Engineer: The target is a bacterial dTDP-4-dehydrorhamnose 3,5-epimerase, with this sequence: MGFKKISHKNIALPKKTKLYRQTYEKVEGIQNVHILKANTFADDYGGWFKETLRLDGQGFNVALKELGVSFRMIQANTSFLAPKTKRFWHIHPTQNEIWTTNGTILLGLIDYRPESVSYQTKMKVVLSADKCIYIPAGVAHGFMNPTQDFVTINYFTDQFFVANENTQECRIDPETVPFDFVKPELM

The starting design is a 67-residue minibinder: MDREVIEAVLEQISDLLSPENLQKVREVLEAQEGDKIITVHAPPGDPDVTVAVFTEDGILLKVLVLG

Modelled complex:
């Protein structure tokens, strides 16, 4: 569950101005999805520096280990997205991932793990450059560049990509599971 | 954006944000003209509240990440 449309007697919005508030206090988040803040610093020359990931000597993500999650990075990938580009749904049977971006992207997530207490819960995330997100296997994910600029996504996996035996690169057709990355579903 | 709309938005999110952060949101909304979609994210485990402002057709105009 993502957003609720807010309507109140004491609120008189102009035609077409819409207020949406997303909270998770009354809507369950997806279990074992973790949003982590990256150490970021403003650059004296403009822009920023960040520690994208911090790994221990064995390749395990340090912040996730502190949460009891064992994620060993095996491969790093980059996607470069034109303005307004959407891509969904990706789902991996056993591969876990961490996603980060140099800008702002919208993420959509759906939990399709049959044993999960958050099974079929949807989540909408505004992922900013100072954050990364851990997406466990079995959680469907998609993304949109909502800006007028090209955006870089880096994502890191705990398995190699295997082009001719693509057991992890599963898809769900957007036409069968439609999703609005910006607007909440009407309630 | 009309002052009444801005105050209504701020009232609805005031339980999530410090007065300093509410002022930052006010300043962003005051700069906006025309119809907008405003979304507020406070996902579990995220120390920050994110406020995003879009055009009605979904183009991101501004994002605030508020700790």
């Amino acid at each position: 569950m993502g957003f609720k449309k807010i309507s109140h007697k004491n609120i008189a919005l102009p035609k077409k101005t819409k207020l949406y508030r997303q909270t998770y206090e009354k809507v369950e988040g997806i279990q074992n999805v973790h949003i982590l803040k990256a150490n970021t610093f403003a650059d004296d020359y403009g822009g920023w520096f960040k520690e994208t990931l911090r790994l221990d000597g064995q390749g395990f993500n340090v912040a996730l280990k502190e949460l009891g999650v064992s994620f060993r990075m095996i491969q790093a990938n980059t996607s470069f997205l034109a303005p307004k580009t959407k891509r969904f749904w990706h789902i991996h049977p056993t591969q876990n991932e961490i996603w980060t971006t140099n800008g702002t992207i919208l993420l959509g997530l759906i939990d399709y793990r049959p044993e999960s207490v958050s099974y079929q819960t949807k989540m909408k995330v505004v992922l900013s450059a100072d954050k990364c997100i851990y997406i466990p296997a079995g959680v469907a994910h998609g993304f949109m560049n909502p800006t007028q600029d090209f955006v870089t996504i880096n994502y890191f996996t705990d398995q190699f990509f295997v082009a001719n035996e693509n057991t992890q690169e599963c898809r769900i057709d957007p036409e069968t599971v439609p999703f609005d990355f910006v607007k909440p579903e009407l309630m | 954006m009309d002052r009444e709309v801005i105050e209504a938005v701020l009232e609805q999110i005031s339980d999530l944000l410090s007065p300093e952060n509410l002022q930052k949101v006010r300043e962003v909304l005051e700069a906006q003209e025309g119809d907008k979609i405003i979304t507020v994210h406070a996902p579990p485990g995220d120390p920050d509240v994110t406020v995003a402002v879009f055009t009605e057709d979904g183009i991101l105009l501004k994002v605030l990440v508020l700790g």

Where does it sit?

Analyst: Its first strand pairs with the target strand around Y20, its first helix lies alongside, and its loops reach toward target K131 and P146. All structures and binding changes here are computed, not measured. Each mutant is built on and compared with the best design so far, the incumbent.

Engineer: Binder K36 and V40 make backbone hydrogen bonds along that target strand, and V40 touches target R21. What do K36->L and V40->I do to affinity?

Analyst: They leave predicted affinity about the same, so neither is kept. The backbone bonds persist, and I40 also touches target L19. Strand pairing probably tolerates these side chains because it works through the main chain.

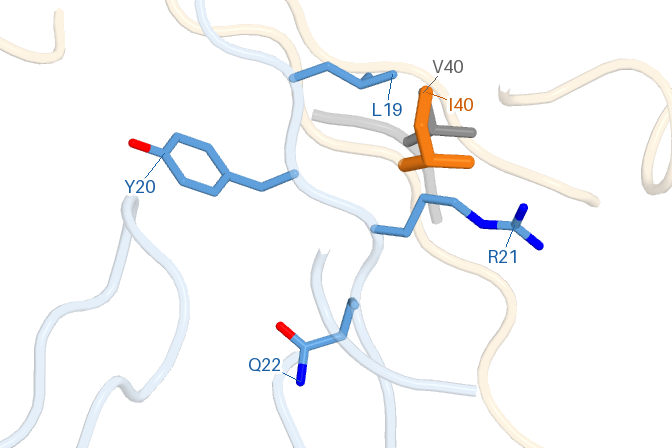
V40->I near target L19, Y20, R21 and Q22, with the old side chain gray, the new one orange and target residues blue. Only one of the repeated predictions is pictured each time, with dashes for its possible hydrogen bonds; the text follows the consensus of the predictions, so the two can differ.

Engineer: Binder D35 touches target K16 and hydrogen-bonds to T17; I38 pairs with the target strand and rests on its L19. Sort D35->E with I38->V: stronger, weaker or unchanged?

Analyst: Essentially unchanged in the model, so the incumbent stays. E35 keeps only target K16, while V38 retains its contacts. The lost hydrogen bond seems dispensable.

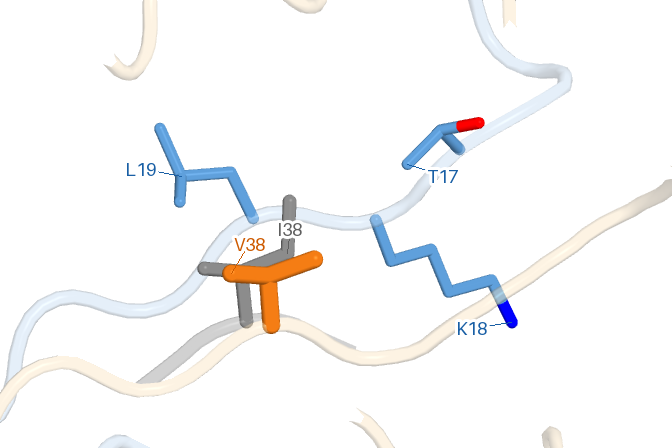
I38->V beside target T17, K18 and L19.

Engineer: Binder H41 hydrogen-bonds to target Q22 and the K124 backbone; D48 forms salt bridges with target K37 and K131. Is binding preserved with H41->E and D48->W?

Analyst: No, predicted binding is reduced. E41 bonds to the target's V126 backbone instead, and W48 lies against target I35, L36 and K37. Binder D46 also loses its bridge to target K131. The new packing may not repay the lost charge pairs, though either replacement could be responsible.

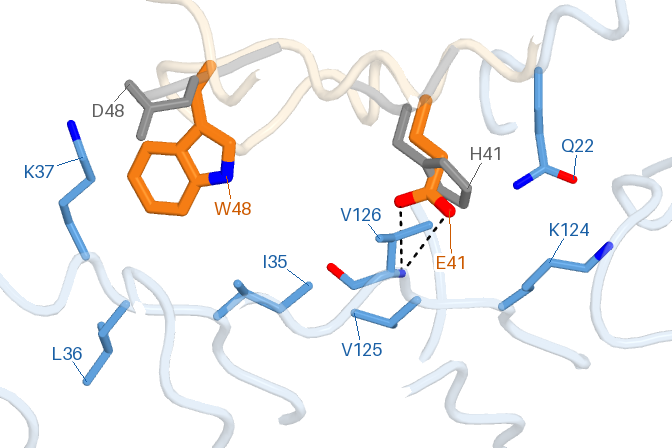
H41->E and D48->W among target Q22, I35, K37 and K124 to V126.

Engineer: In the helix, binder A8 touches target I11. What does A8->E do?

Analyst: It leaves modelled affinity about level and isn't kept. E8 finds no lasting partner, suggesting that small contact contributes little.

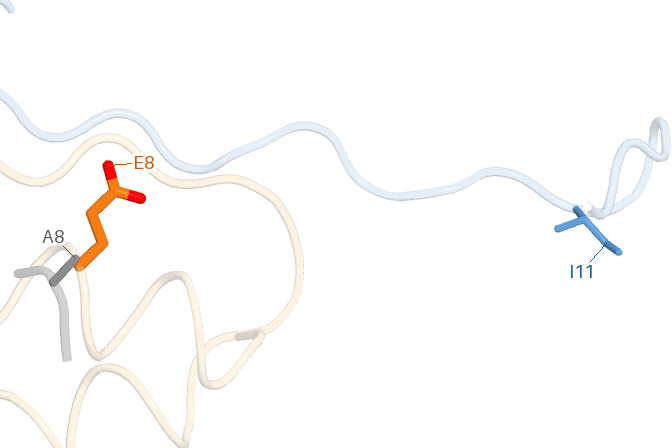
A8->E near target I11.

Engineer: Binder I37 rests on target Y20, V182 and K183, and D48 bridges the two target lysines. Where do you place I37->S with D48->A?

Analyst: As a weaker predicted binder. S37 only grazes target K18 and Y20, and A48 loses contact. Hydrophobic packing and charge pairing disappear together, so either could explain it.

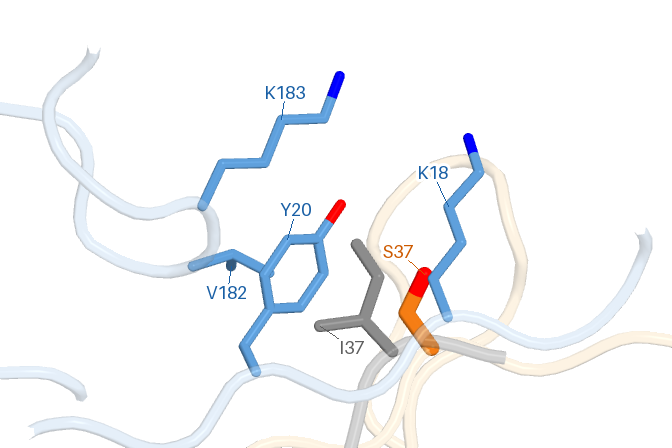
I37->S with target K18, Y20, V182 and K183.

Engineer: Binder V5 sits on target L13 and P14, while loop residue G58 brushes target M144, P146 and V182. Does binding survive V5->R with G58->P?

Analyst: Yes, it is essentially preserved in the prediction, and the incumbent stands. R5 disengages, P58 meets target V182, and binder D57 gains a salt bridge to target K84. Gains and losses may cancel.

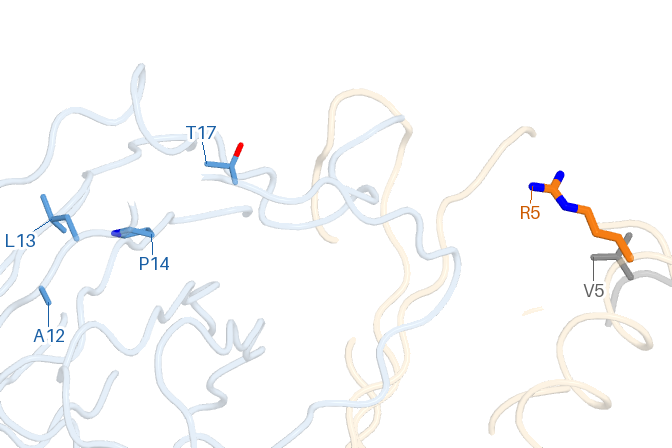
V5->R near target A12, L13, P14 and T17.

Engineer: Back to binder H41, bonded to target Q22 and K124, and G58, skimming target V182. What do H41->N and G58->E do?

Analyst: They raise predicted affinity greatly, and this mutant becomes the incumbent. N41 keeps the bond to the target's K124 backbone and adds one to Y24. E58 forms a salt bridge with target K183, touches V182 and makes a backbone hydrogen bond with K84, despite the acidic D180 nearby. Both look useful, but the credit can't be divided.

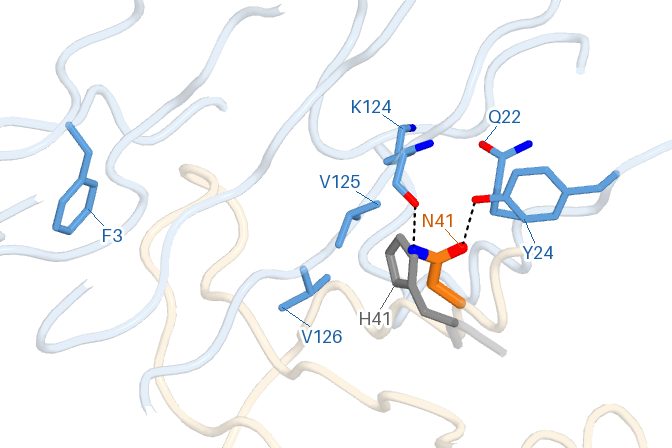
H41->N among target F3, Q22, Y24 and K124 to V126.

Engineer: Binder N41 now links target Y24 and K124. Is N41->Q stronger, weaker or unchanged?

Analyst: Weaker, by prediction. Q41 merely touches target K124, and both hydrogen bonds vanish. The amide is the same, so the extra methylene probably puts it out of position.

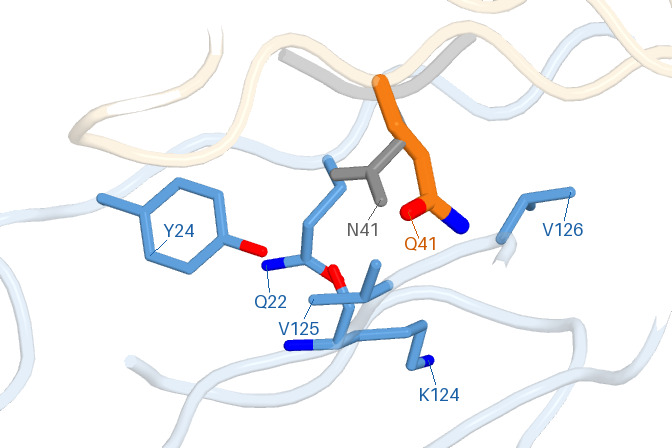
N41->Q with target Q22, Y24 and K124 to V126.

Engineer: Binder V40 pairs with the backbone of target Y20 and Q22. Is binding preserved with V40->F?

Analyst: No, computed binding falls. F40 loses those bonds and only brushes target Y20 and Y24. Isoleucine was tolerated here earlier, so the ring is probably too bulky for the strands to stay paired.

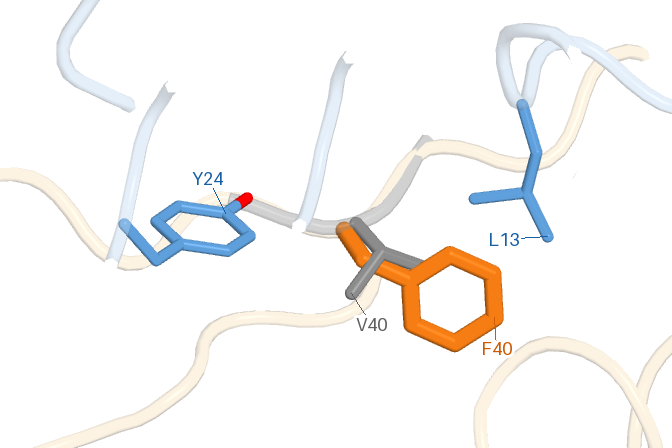
V40->F with target L13 and Y24, the old binder overlaid on the new pose.

Engineer: Binder L60 nestles against target T104, P146 and T147, with a backbone bond to P146. What does L60->K do?

Analyst: It sharply reduces predicted affinity, and the model finds no reliable binding arrangement. There are no new contacts to interpret, but a charge is probably costly where leucine covered an uncharged patch.

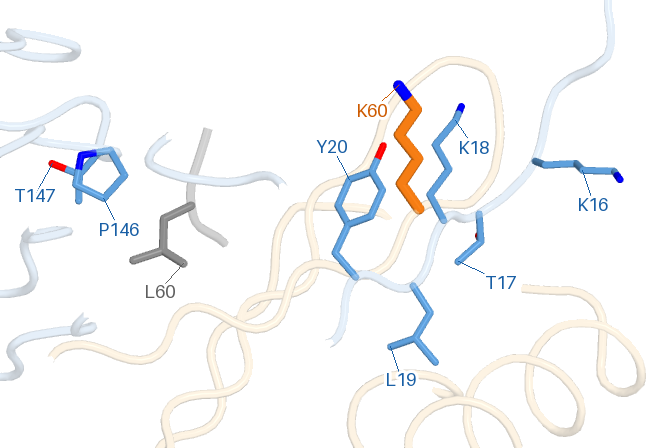
L60->K overlaid on the earlier design's pose, with target K16 to Y20, P146 and T147.

Engineer: Binder G34 grazes target T17, and K36 makes backbone bonds with target T17 and K18. How do you classify G34->H with K36->L?

Analyst: Weaker in the model. L36 keeps both bonds and H34 has no stable partner, so the contacts don't explain it. Since K36->L was tolerated in an earlier pair, losing glycine's flexibility is a possible cause.

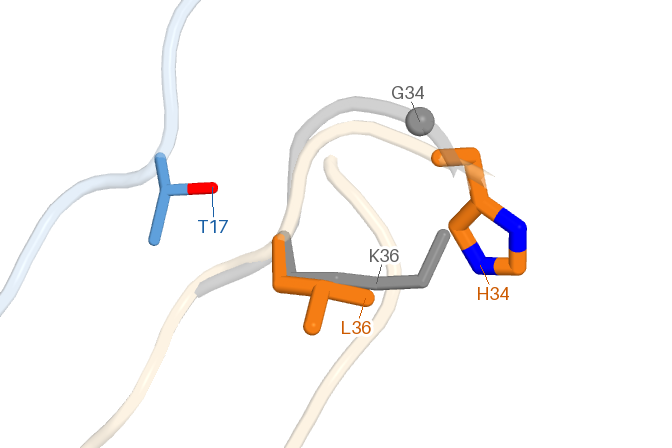
G34->H and K36->L near target T17.

Engineer: Binder L16 leans on target R21, and P43 on target Y24. Does binding hold with L16->M and P43->M?

Analyst: No, it is predicted to drop. M16 adds target T23, and M43 adds target I35, M123 and V125, yet binder N41 loses both hydrogen bonds. The extra packing may come at the expense of that polar fit.

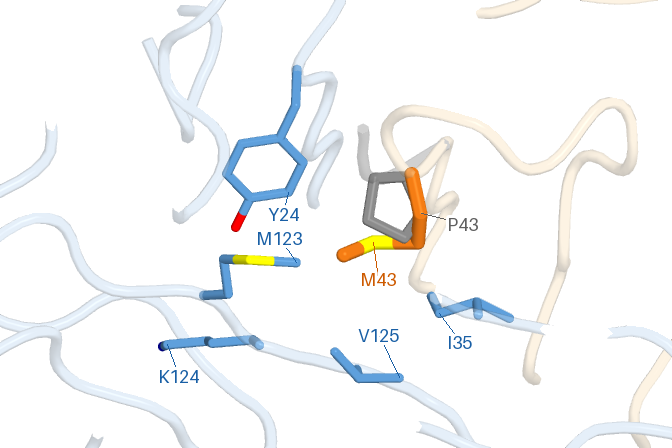
P43->M among target Y24, I35 and M123 to V125.

Engineer: Binder I37 touches target Y20, and P44 fits against target Y24 and V27 to G29. What do I37->A and P44->Y do?

Analyst: They lower predicted affinity greatly. Both new residues make only glancing contact, and binder N41 loses its bond to target Y24. Alanine is probably too small and tyrosine too large, though their effects aren't separated.

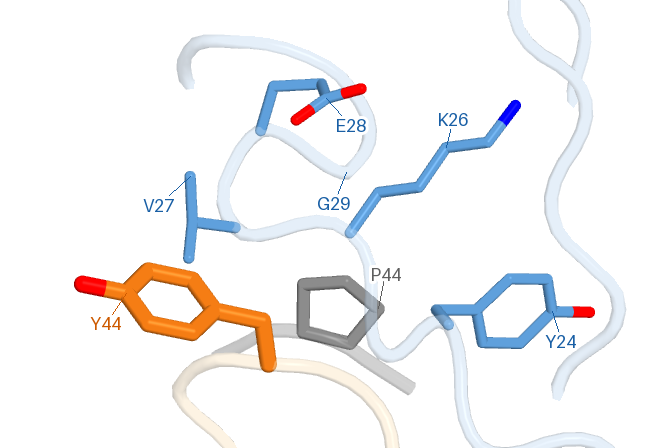
P44->Y beside target Y24 and K26 to G29.

Engineer: Binder P43 touches target Y24, and I59 lies against target K84 and Q148. Is P43->I with I59->D stronger, weaker or unchanged?

Analyst: Weaker, as modelled. I43 adds target I35 and V125, and D59 gains a salt bridge to target K84 and a hydrogen bond to Q148. But binder N41 again loses target Y24, as with methionine at 43. Proline may hold this loop in shape, although neither mutant isolates it.

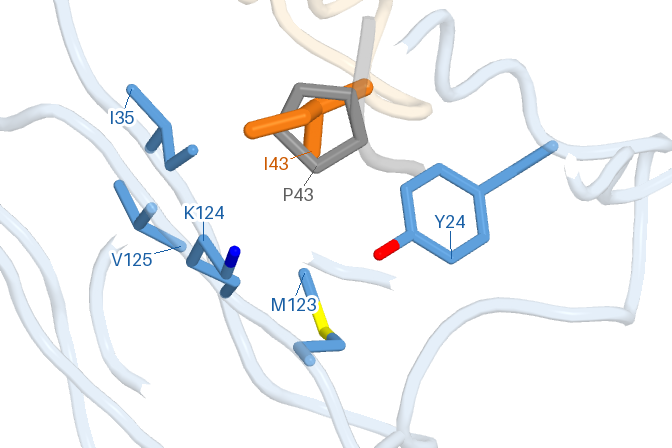
P43->I among target Y24, I35 and M123 to V125.

Engineer: In the helix, binder Q12 touches target L19 and makes a backbone hydrogen bond with R21. Is binding preserved with Q12->R?

Analyst: Preserved and improved in the prediction, making this the new incumbent. R12 keeps those contacts and also reaches target I11 and L13. No salt bridge appears, so the gain probably comes from arginine's long aliphatic stem covering hydrophobic surface.

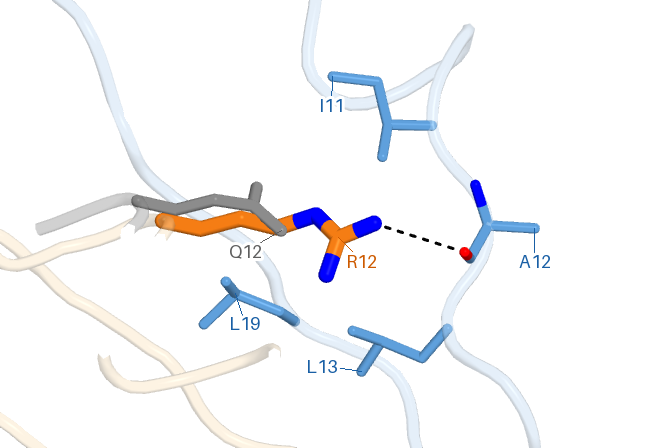
Q12->R with target I11, A12, L13 and L19.

Engineer: Binder K36 makes backbone bonds with target T17 and K18; D46 touches target I35 and bridges to K131. What do K36->L and D46->P do?

Analyst: They cut predicted affinity sharply. L36 retains only the target K18 bond, P46 loses the salt bridge, and binder N41 loses target Y24. Removing the acid or constraining that loop is the likelier cause, but K36->L may contribute.

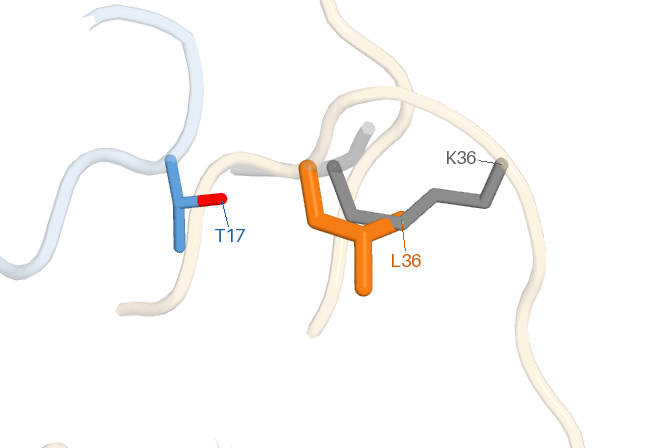
K36->L near target T17.

Engineer: Binder D46 has that same bridge to target K131, and E56 only skims target K16. Where does D46->N with E56->Y fall?

Analyst: Far weaker by prediction, with no dependable placement on the target. Both mutants lacking the charge at 46 fare badly, which suggests the bridge matters, though each carries another replacement.

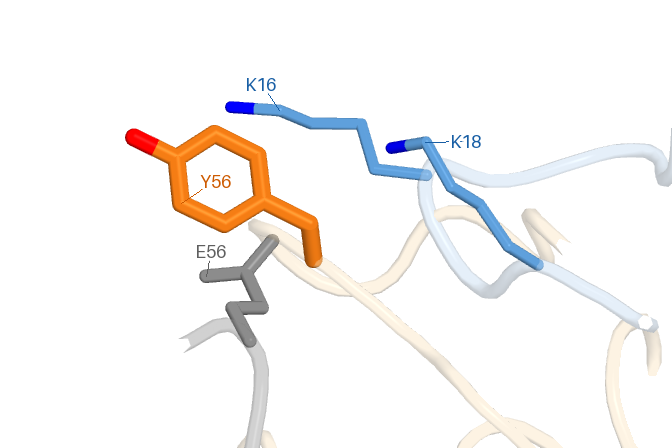
E56->Y overlaid on the earlier design's pose, with target K16 and K18.

Engineer: Which design is best overall?

Analyst: The incumbent carrying Q12->R, H41->N and G58->E. It is predicted to bind far better than the start, with a confidently modelled interface: MDREVIEAVLERISDLLSPENLQKVREVLEAQEGDKIITVNAPPGDPDVTVAVFTEDEILLKVLVLG

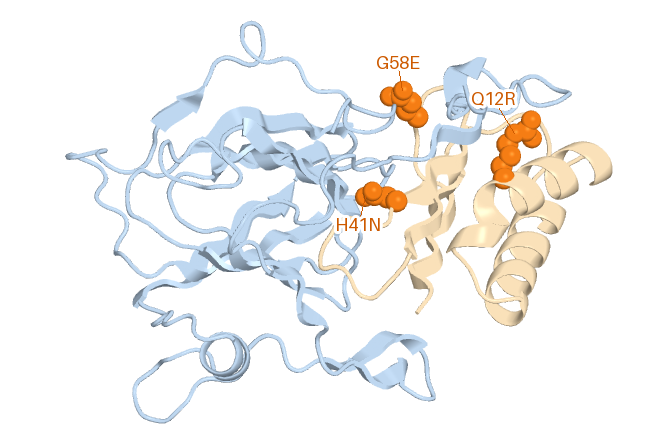
The final complex, with the target pale blue, the binder pale orange and side chains that differ from the start as orange spheres.

Engineer: What does this target want from a binder?

Analyst: The predictions favor a strand spanning binder positions 36 to 40, paired with target K18 to Q22, with valine or isoleucine at 40. They favor asparagine at 41 for target Y24 and K124, arginine at 12 across target I11, L13 and L19, and leucine at 60 against target P146. Evidence from paired replacements also supports isoleucine at 37, prolines at 43 and 44, and acids at 46, 48 and 58 facing target lysines. They disfavor phenylalanine at 40, glutamine at 41, lysine at 60, and extra packing that costs binder N41 its hydrogen bonds.